# A nanobody against a molybdopterin synthase sulfur carrier subunit

The starting design is a 120-residue nanobody (VHH), modelled with its CDR2 loop and neighbouring framework against the molybdopterin synthase sulfur carrier subunit from Gemmatimonadota.

Target sequence: MGGRSICISPKLPYTPRLADPSPTITKFQCNVSISVNTVFFALYRDLVGESTLAVDLPVGATVADLVEELRGRGAPFDSLPTDPAVAVNQTYAMLDERLGTGDEVAFIPPVAGG

Starting design: QVQLQESGGGLVQPGGSLRLSCAASGSIEGFDFAGWYRQDPGKGRELVALISDDGRGFYAGSVKGRFTISRDNAKNTVYLEMSSLKPEDTAVYYCNAEETRSIYTSLNFWGQGTQVTVSS

A model of the two together, with the target as the first chain:
Amino acid sequence: MGGRSICISPKLPYTPRLADPSPTITKFQCNVSISVNTVFFALYRDLVGESTLAVDLPVGATVADLVEELRGRGAPFDSLPTDPAVAVNQTYAMLDERLGTGDEVAFIPPVAGG
Amino acid sequence: QVQLQESGGGLVQPGGSLRLSCAASGSIEGFDFAGWYRQDPGKGRELVALISDDGRGFYAGSVKGRFTISRDNAKNTVYLEMSSLKPEDTAVYYCNAEETRSIYTSLNFWGQGTQVTVSS
Repeated sequence: MGGRSICISPKLPYTPRLADPSPTITKFQCNVSISVNTVFFALYRDLVGESTLAVDLPVGATVADLVEELRGRGAPFDSLPTDPAVAVNQTYAMLDERLGTGDEVAFIPPVAGG
Repeated sequence: QVQLQESGGGLVQPGGSLRLSCAASGSIEGFDFAGWYRQDPGKGRELVALISDDGRGFYAGSVKGRFTISRDNAKNTVYLEMSSLKPEDTAVYYCNAEETRSIYTSLNFWGQGTQVTVSS
């Protein structure tokens, strides 16, 4: 359940000399979750039946948390390995790497078979 | 049966550049992935870069920003352009390609390897 809250922050009492901003409350979008774009290639694409999928995760989530979220959806995702090879924004990443909104996480099968 | 042949290796000074080529004996349009691995004597092969069938490149962190992988389907060739080379890039570089046959099987093809030596 991804939610967004609107936060209100007070303006500083002094503002730029040329023009004071309006004395209105400035709304900020406070994200309590992140949204990552997963990409599945080759065997993983065939296994999960999709090439791309958007996934919402809590702020602070790691690659490992993404894998657990996907596997927790049940079939066909529960057939994903617990420690897949992944790339975040086209660079191979460890399971403990933290994710942010807009990150692309590619699930890449191992290519060194025998 | 596809055969892969690497070329373009050699001796280069630190900071230099090389372009590796991997020529396939047949069409590479059927490969889900092609890529480059490297190996020091007595160690396992390390992934360097991978390119998907839609042309997206993926890189080990140690080479990101210095190496660029590409493919030319018309020439059945995969390239690795290496720049800002460092002595730690010294290795035998192997081309690999993967063709997925079904959800249960894939075929992996390996080249013979080409030596890259970065030394003053």

Numbering is sequential along each chain and follows no antibody scheme. Residues belong to the binder unless marked as the target's.

In CDR2, F58 rests on target F41, A87, Q90, Y92, A106 and I108, Y59 pairs its backbone with target Q90 and Y92, and R56 forms a salt bridge with target E104. F33 in CDR1 covers target F41, I108 and P109, while framework Y37 and W110 meet target V111 and A112, respectively.

All structures and binding changes here are computed, not measured in a laboratory. Each step edits the baseline, meaning the best design so far.

## Step 1

How does binding shift, if at all, with Y to I at position 59?

Prediction: It shifts sharply downward. Y59 in CDR2 makes backbone hydrogen bonds to target Q90 and Y92, and with isoleucine the binder has no reliable placement. Those bonds do not directly involve the side chain, so the ring may help indirectly by supporting this segment.

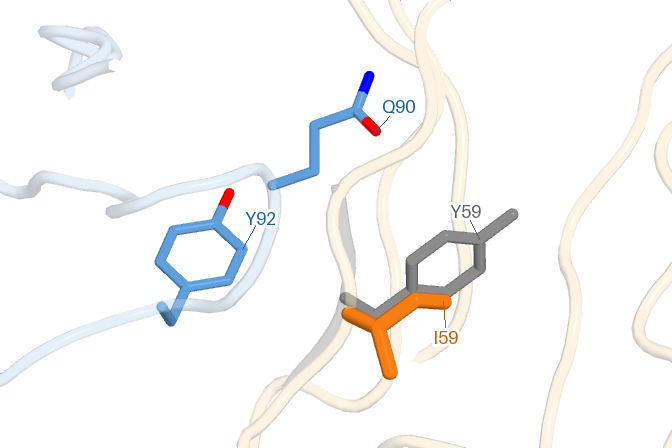
Y to I at position 59 beside target Q90 and Y92, with the old side chain grey, the new one orange and target residues blue. Each close-up shows one of several predicted models, with close polar atoms joined by dashes; the text follows the consensus of the predictions, so the two can differ.

## Step 2

True or false: N to H at position 108 changes binding very little?

Prediction: False; modelled binding improves greatly, and this becomes the baseline. N108 in CDR3 only grazes target V111 and A112, whereas histidine packs against target A112, perhaps because its ring offers more surface. Y37 gains packing and a hydrogen bond to that alanine's backbone, and Y104 reaches target P81.

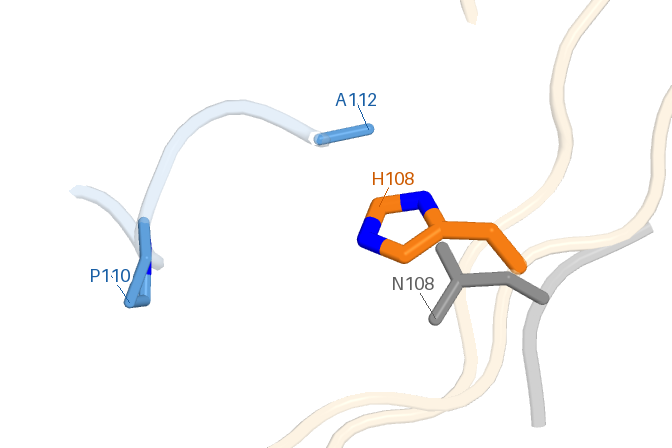
N to H at position 108 near target P110 and A112, with the old binder overlaid on the new pose.

## Step 3

Claim: F to L at position 33, G to R at position 57 and S to L at position 102 make a better binder. Agree or disagree?

Prediction: Disagree; it is expected to bind far worse. L33 keeps target F41 and P109 but loses target I108, R57 lacks glycine's backbone hydrogen bond to target Q90, and position 102 no longer brushes target L43. Y37 also lets go of target A112. The step cannot separate the three edits' effects.

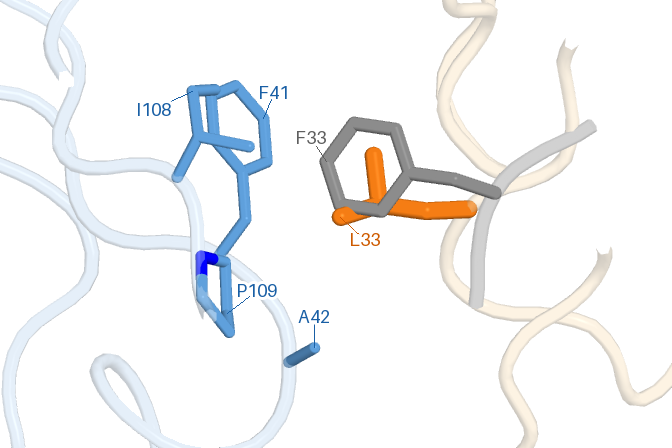
F to L at position 33 with target F41, A42, I108 and P109.

## Step 4

Is R to L at position 101 favourable or unfavourable for binding?

Prediction: Neither; it looks neutral in the model, so the baseline stays. Both side chains only skim target L43, suggesting that charge matters little at this CDR3 position.

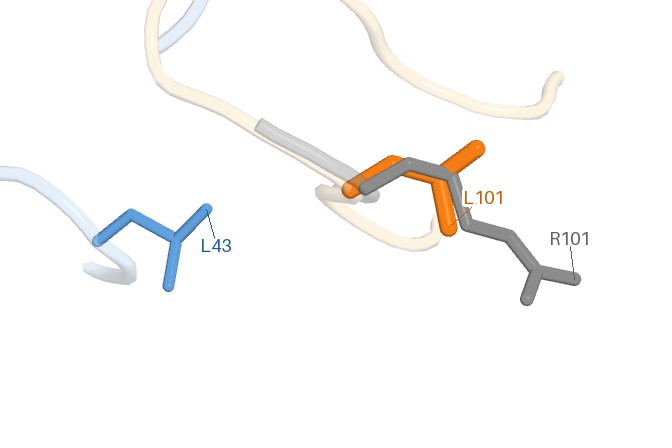
R to L at position 101 beside target L43.

## Step 5

How is the favourability of binding affected by S to R at position 52?

Prediction: It is computed to fall steeply. The small CDR2 serine sits against target F41, and the arginine variant finds no dependable pose. A long, charged side chain probably fits poorly beside that ring.

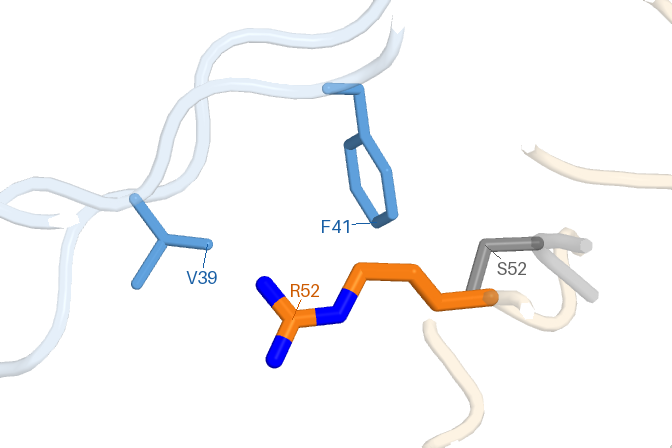
S to R at position 52 with target V39 and F41.

## Step 6

How does binding shift, if at all, with F to Y at position 58 and Y to F at position 104?

Prediction: It shifts far downward. In the baseline, F58 occupies the largely nonpolar patch around target A87 and A106, and Y104 lies on target P81. The variant cannot be placed with confidence. Burying a hydroxyl at position 58 is a plausible cost, but neither edit is tested alone.

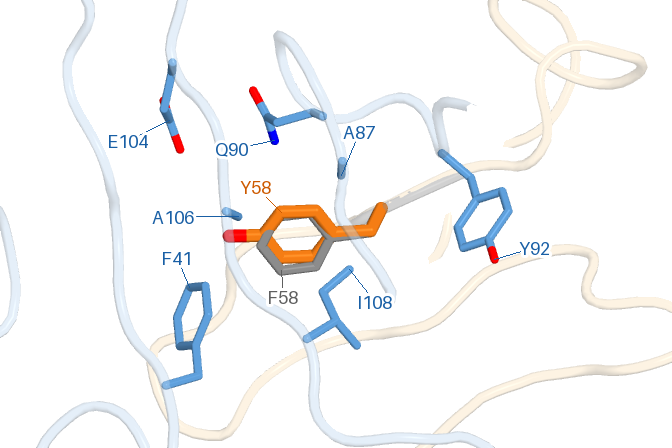
F to Y at position 58 among target F41, A87, Q90, Y92, E104, A106 and I108.

## Step 7

True or false: Y to V at position 59 with I to L at position 103 changes binding very little?

Prediction: False; modelled binding deteriorates. V59 retains the backbone pairing, but framework K64 loses its hydrogen bonds to target N89 and T91. In CDR3, position 103 trades target Y44, L47 and P81 for target L43. Either edit could be responsible.

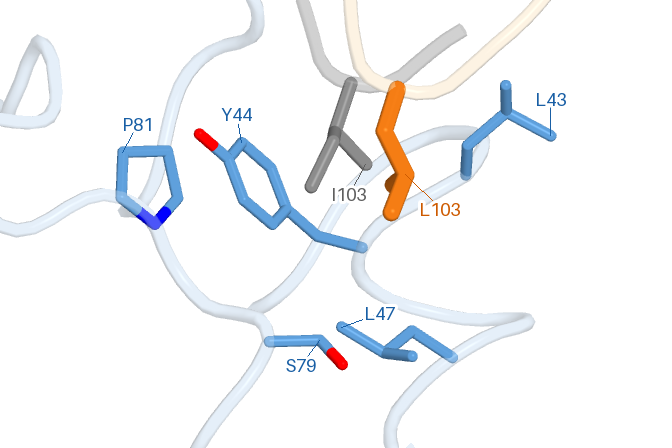
I to L at position 103 with target L43, Y44, L47, S79 and P81.

## Step 8

Claim: D to G at position 54 improves on the baseline. Agree or disagree?

Prediction: Disagree; expected binding is much weaker. A glancing contact with target F41 disappears, and F58 loses target Y92. These small changes hardly explain so large a drop, though glycine may make CDR2 too flexible.

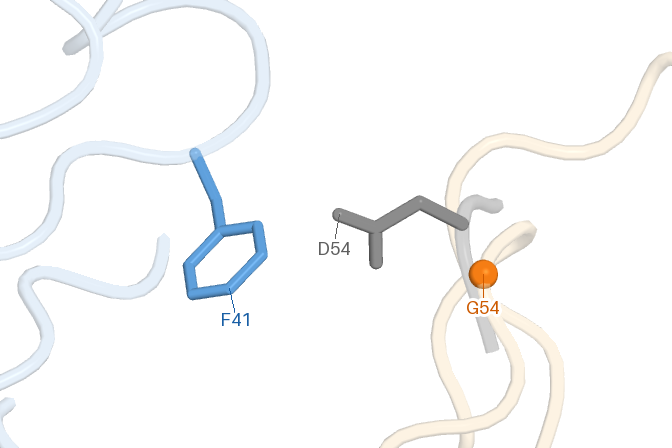
D to G at position 54 beside target F41.

## Step 9

Is I to G at position 103 favourable or unfavourable for binding?

Prediction: Strongly unfavourable. Isoleucine covers target Y44, L47 and P81, while glycine holds no lasting contact, probably leaving that hydrophobic patch poorly filled. Y37 loses target A112 and T100 loses target L43. New contacts, including a salt bridge from D53 to target R45, do not compensate.

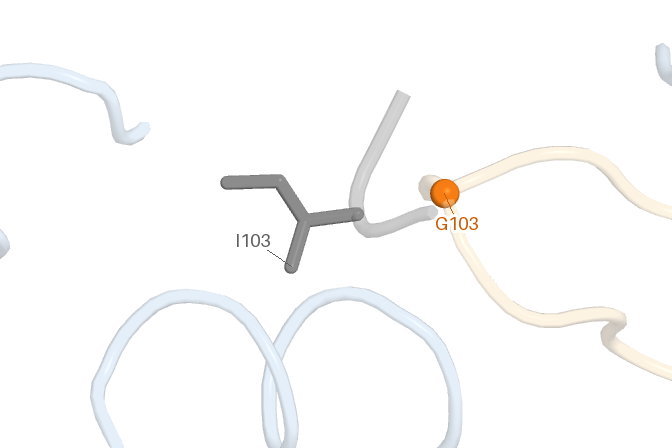
I to G at position 103, with the old binder overlaid on the new pose and no target residue near enough to draw.

## Step 10

How is the favourability of binding affected by S to T at position 106?

Prediction: It goes down in the model. This CDR3 position loses its faint touch on target P109, and both Y37 and W110 part from target A112. Threonine's extra methyl group may alter the loop enough to disturb that packing.

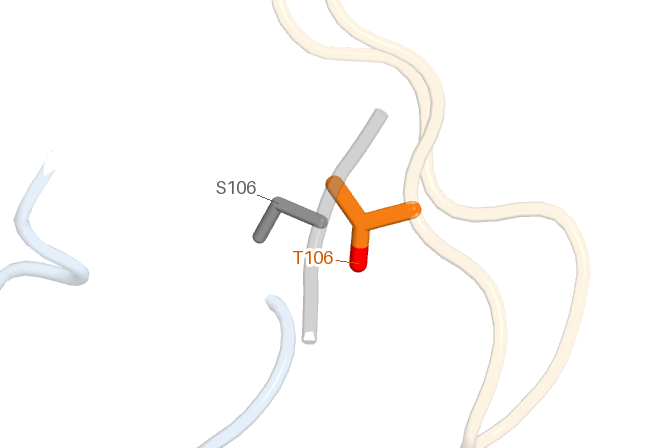
S to T at position 106, with the old binder overlaid on the new pose and no target residue within drawing range.

## Step 11

How does binding shift, if at all, with F to L at position 33 and D to E at position 54?

Prediction: It shifts steeply downward. L33 exchanges target I108 for target A42, and position 54 grazes target R45 instead of target F41. R56 also leaves target F41, and Y37 leaves target A112. A poorer fit around target F41 is a possible cause, through either edit or both.

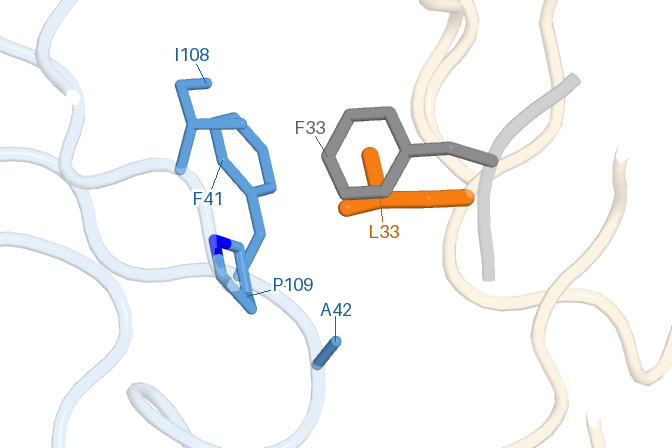
F to L at position 33 beside target F41, A42, I108 and P109.

## Step 12

True or false: L to D at position 50, T to K at position 100 and S to M at position 102 together change binding very little?

Prediction: False; computed binding deteriorates badly, with no trustworthy pose. In the baseline, L50 lightly touches target Y92 and I108, while T100 packs against target L43 and S102 brushes it. New charges beside these hydrophobic residues may be costly, though no edit is isolated.

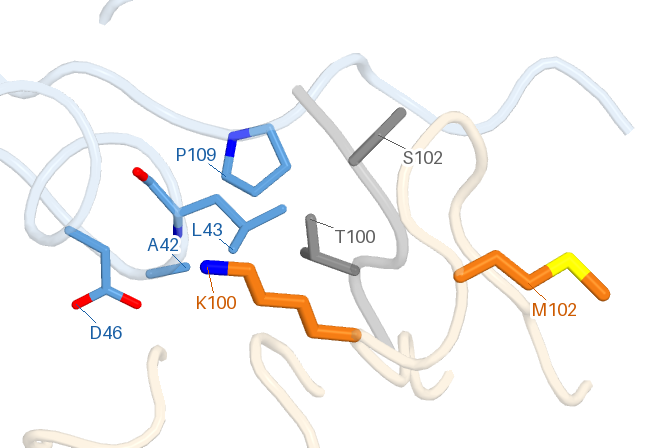
T to K at position 100 and S to M at position 102, overlaid on the earlier pose, with target A42, L43, D46 and P109.

## Step 13

Claim: T to E at position 100, R to L at position 101 and I to L at position 103 make a better binder. Agree or disagree?

Prediction: Agree; it is expected to bind far better, and all three edits enter the baseline. E100 still packs against target L43 and adds a hydrogen bond to its backbone, plausibly through glutamate's longer reach. L103 keeps target Y44 and P81 and swaps target L47 for target L43, while L101 stays peripheral. Elsewhere, L50 gains target P109 and R56 gains target Q90, though F58 loses target Y92. The credit belongs to the combination.

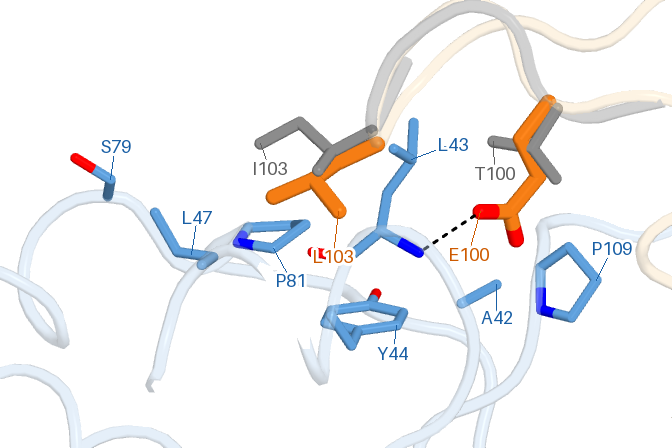
I to L at position 103 and T to E at position 100, with target A42, L43, Y44, L47, S79, P81 and P109.

## Step 14

Is D to T at position 54 with F to D at position 58 favourable or unfavourable for binding?

Prediction: Highly unfavourable, and no convincing complex forms in the model. D54 has only marginal contact with target F41, whereas F58 spans target F41, A87, Q90, A106 and I108. Replacing that ring with a short, charged group seems the likelier cause, but T54 may contribute.

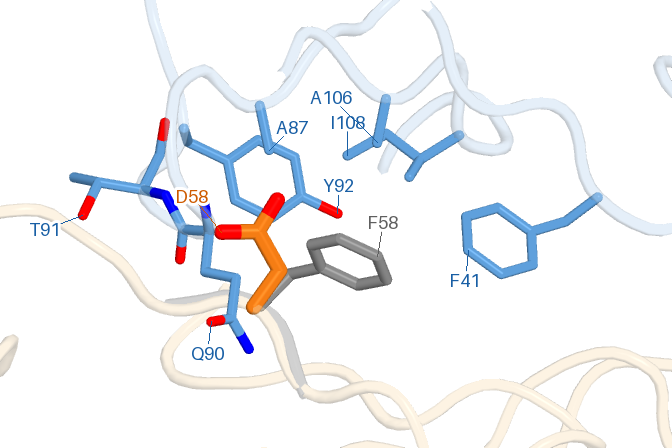
F to D at position 58, overlaid on the earlier pose, with target F41, A87, Q90, T91, Y92, A106 and I108.

## Step 15

How is the favourability of binding affected by R to M at position 56 and E to I at position 99?

Prediction: It goes up in the model, and both edits join the baseline. Methionine preserves packing on target F41 and Q90 without the salt bridge to target E104, so that bridge appears dispensable. K64 loses its hydrogen bond to target T91, and position 99 has no stable target contact before or after. The contacts do not explain the gain.

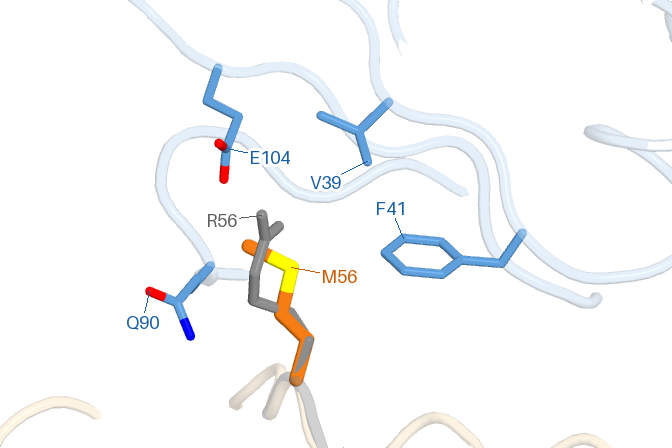
R to M at position 56 with target V39, F41, Q90 and E104.

## Step 16

How does binding shift, if at all, with F to L at position 33 alone?

Prediction: It shifts a long way downward. F33 lies against target F41 and P109, and with leucine the pose becomes uncertain. A flat aromatic ring probably suits these two ring-shaped residues better than a branched chain does, which also fits steps 3 and 11.

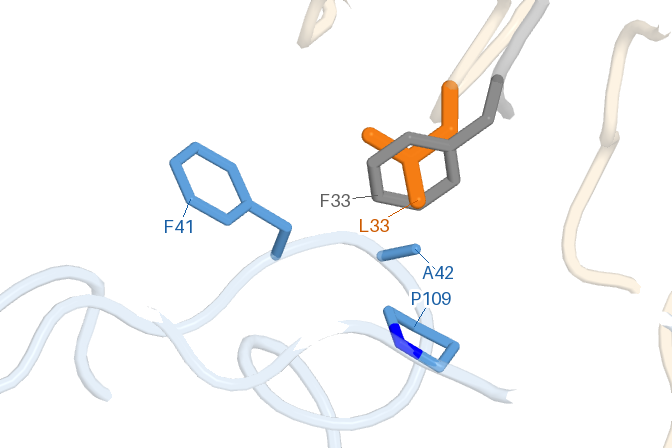
F to L at position 33 with target F41, A42 and P109.

## Step 17

True or false: E to S at position 29, A to L at position 34 and Y to D at position 104 together change binding very little?

Prediction: True; modelled binding is about equal, and the edits are not kept. Neither CDR1 position engages the target steadily, before or after. Position 104 gives up target P81 and only skims target P110, while D53 gains a salt bridge to target R45. These changes may be minor or may cancel out.

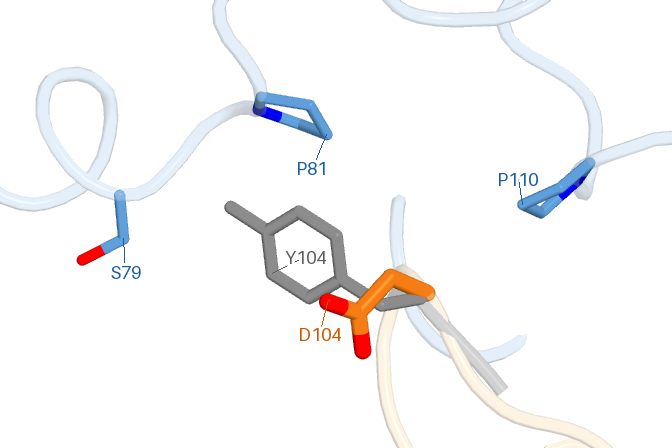
Y to D at position 104 with target S79, P81 and P110.

## Step 18

Claim: E to D at position 100, L to A at position 103 and H to N at position 108 improve on the baseline. Agree or disagree?

Prediction: Disagree; computed binding is far worse. D100 loses the hydrogen bond and packing to target L43, A103 no longer reaches target Y44 or P81, and N108 loses target A112. D32 also leaves target A42. All three side chains shrink, so lost reach is a reasonable explanation, although their shares are unknown.

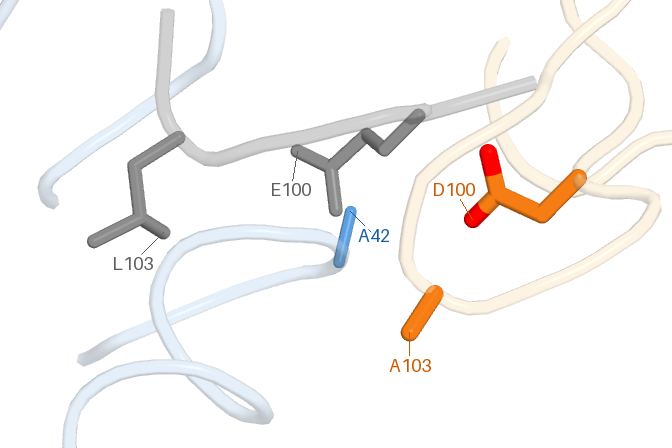
L to A at position 103 and E to D at position 100 near target A42, with the old binder overlaid on the new pose.

## What the target wants from a binder

The best design comes from step 15 and is predicted to bind far better than the start, with a confidently modelled interface. It carries M56, I99, E100, L101, L103 and H108.

Final design: QVQLQESGGGLVQPGGSLRLSCAASGSIEGFDFAGWYRQDPGKGRELVALISDDGMGFYAGSVKGRFTISRDNAKNTVYLEMSSLKPEDTAVYYCNAEIELSLYTSLHFWGQGTQVTVSS

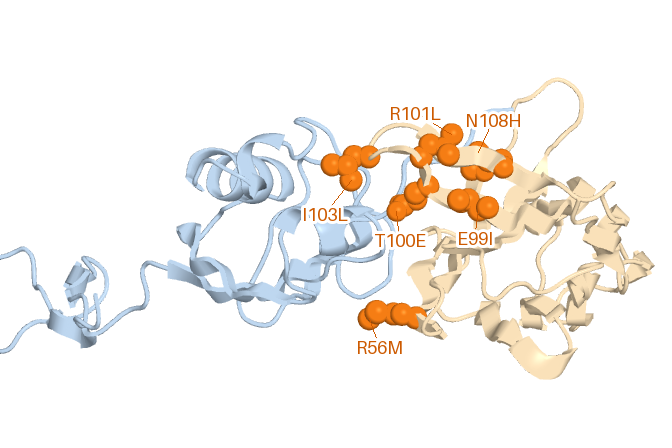
The final complex, with the target pale blue, the binder pale orange and side chains that differ from the start as orange spheres.

The predictions favour an aromatic core around target F41, with F58 on the patch containing target A87, A106 and I108, and F33 against target P109. Around it, they favour a small serine at position 52, aspartate at 54, and G57 and Y59 making backbone hydrogen bonds in the target's Q90 to Y92 segment. Position 56 can pack without a charge.

In CDR3, they favour a sizeable aliphatic residue at position 103 against target Y44 and P81, combined with glutamate at 100 reaching the backbone of target L43. Histidine at 108, which joins Y37 and W110 at target A112, is the only gain traced to a single edit.

They argue against leucine at 33, arginine at 52, glycine at 54 or 103, isoleucine at 59 and threonine at 106. Replacing F58 also looks risky, though it is only tried alongside other edits. Salt bridges are a poor guide here: the one to target R45 never accompanies a gain, and predicted binding improves in the step that removes the one to target E104.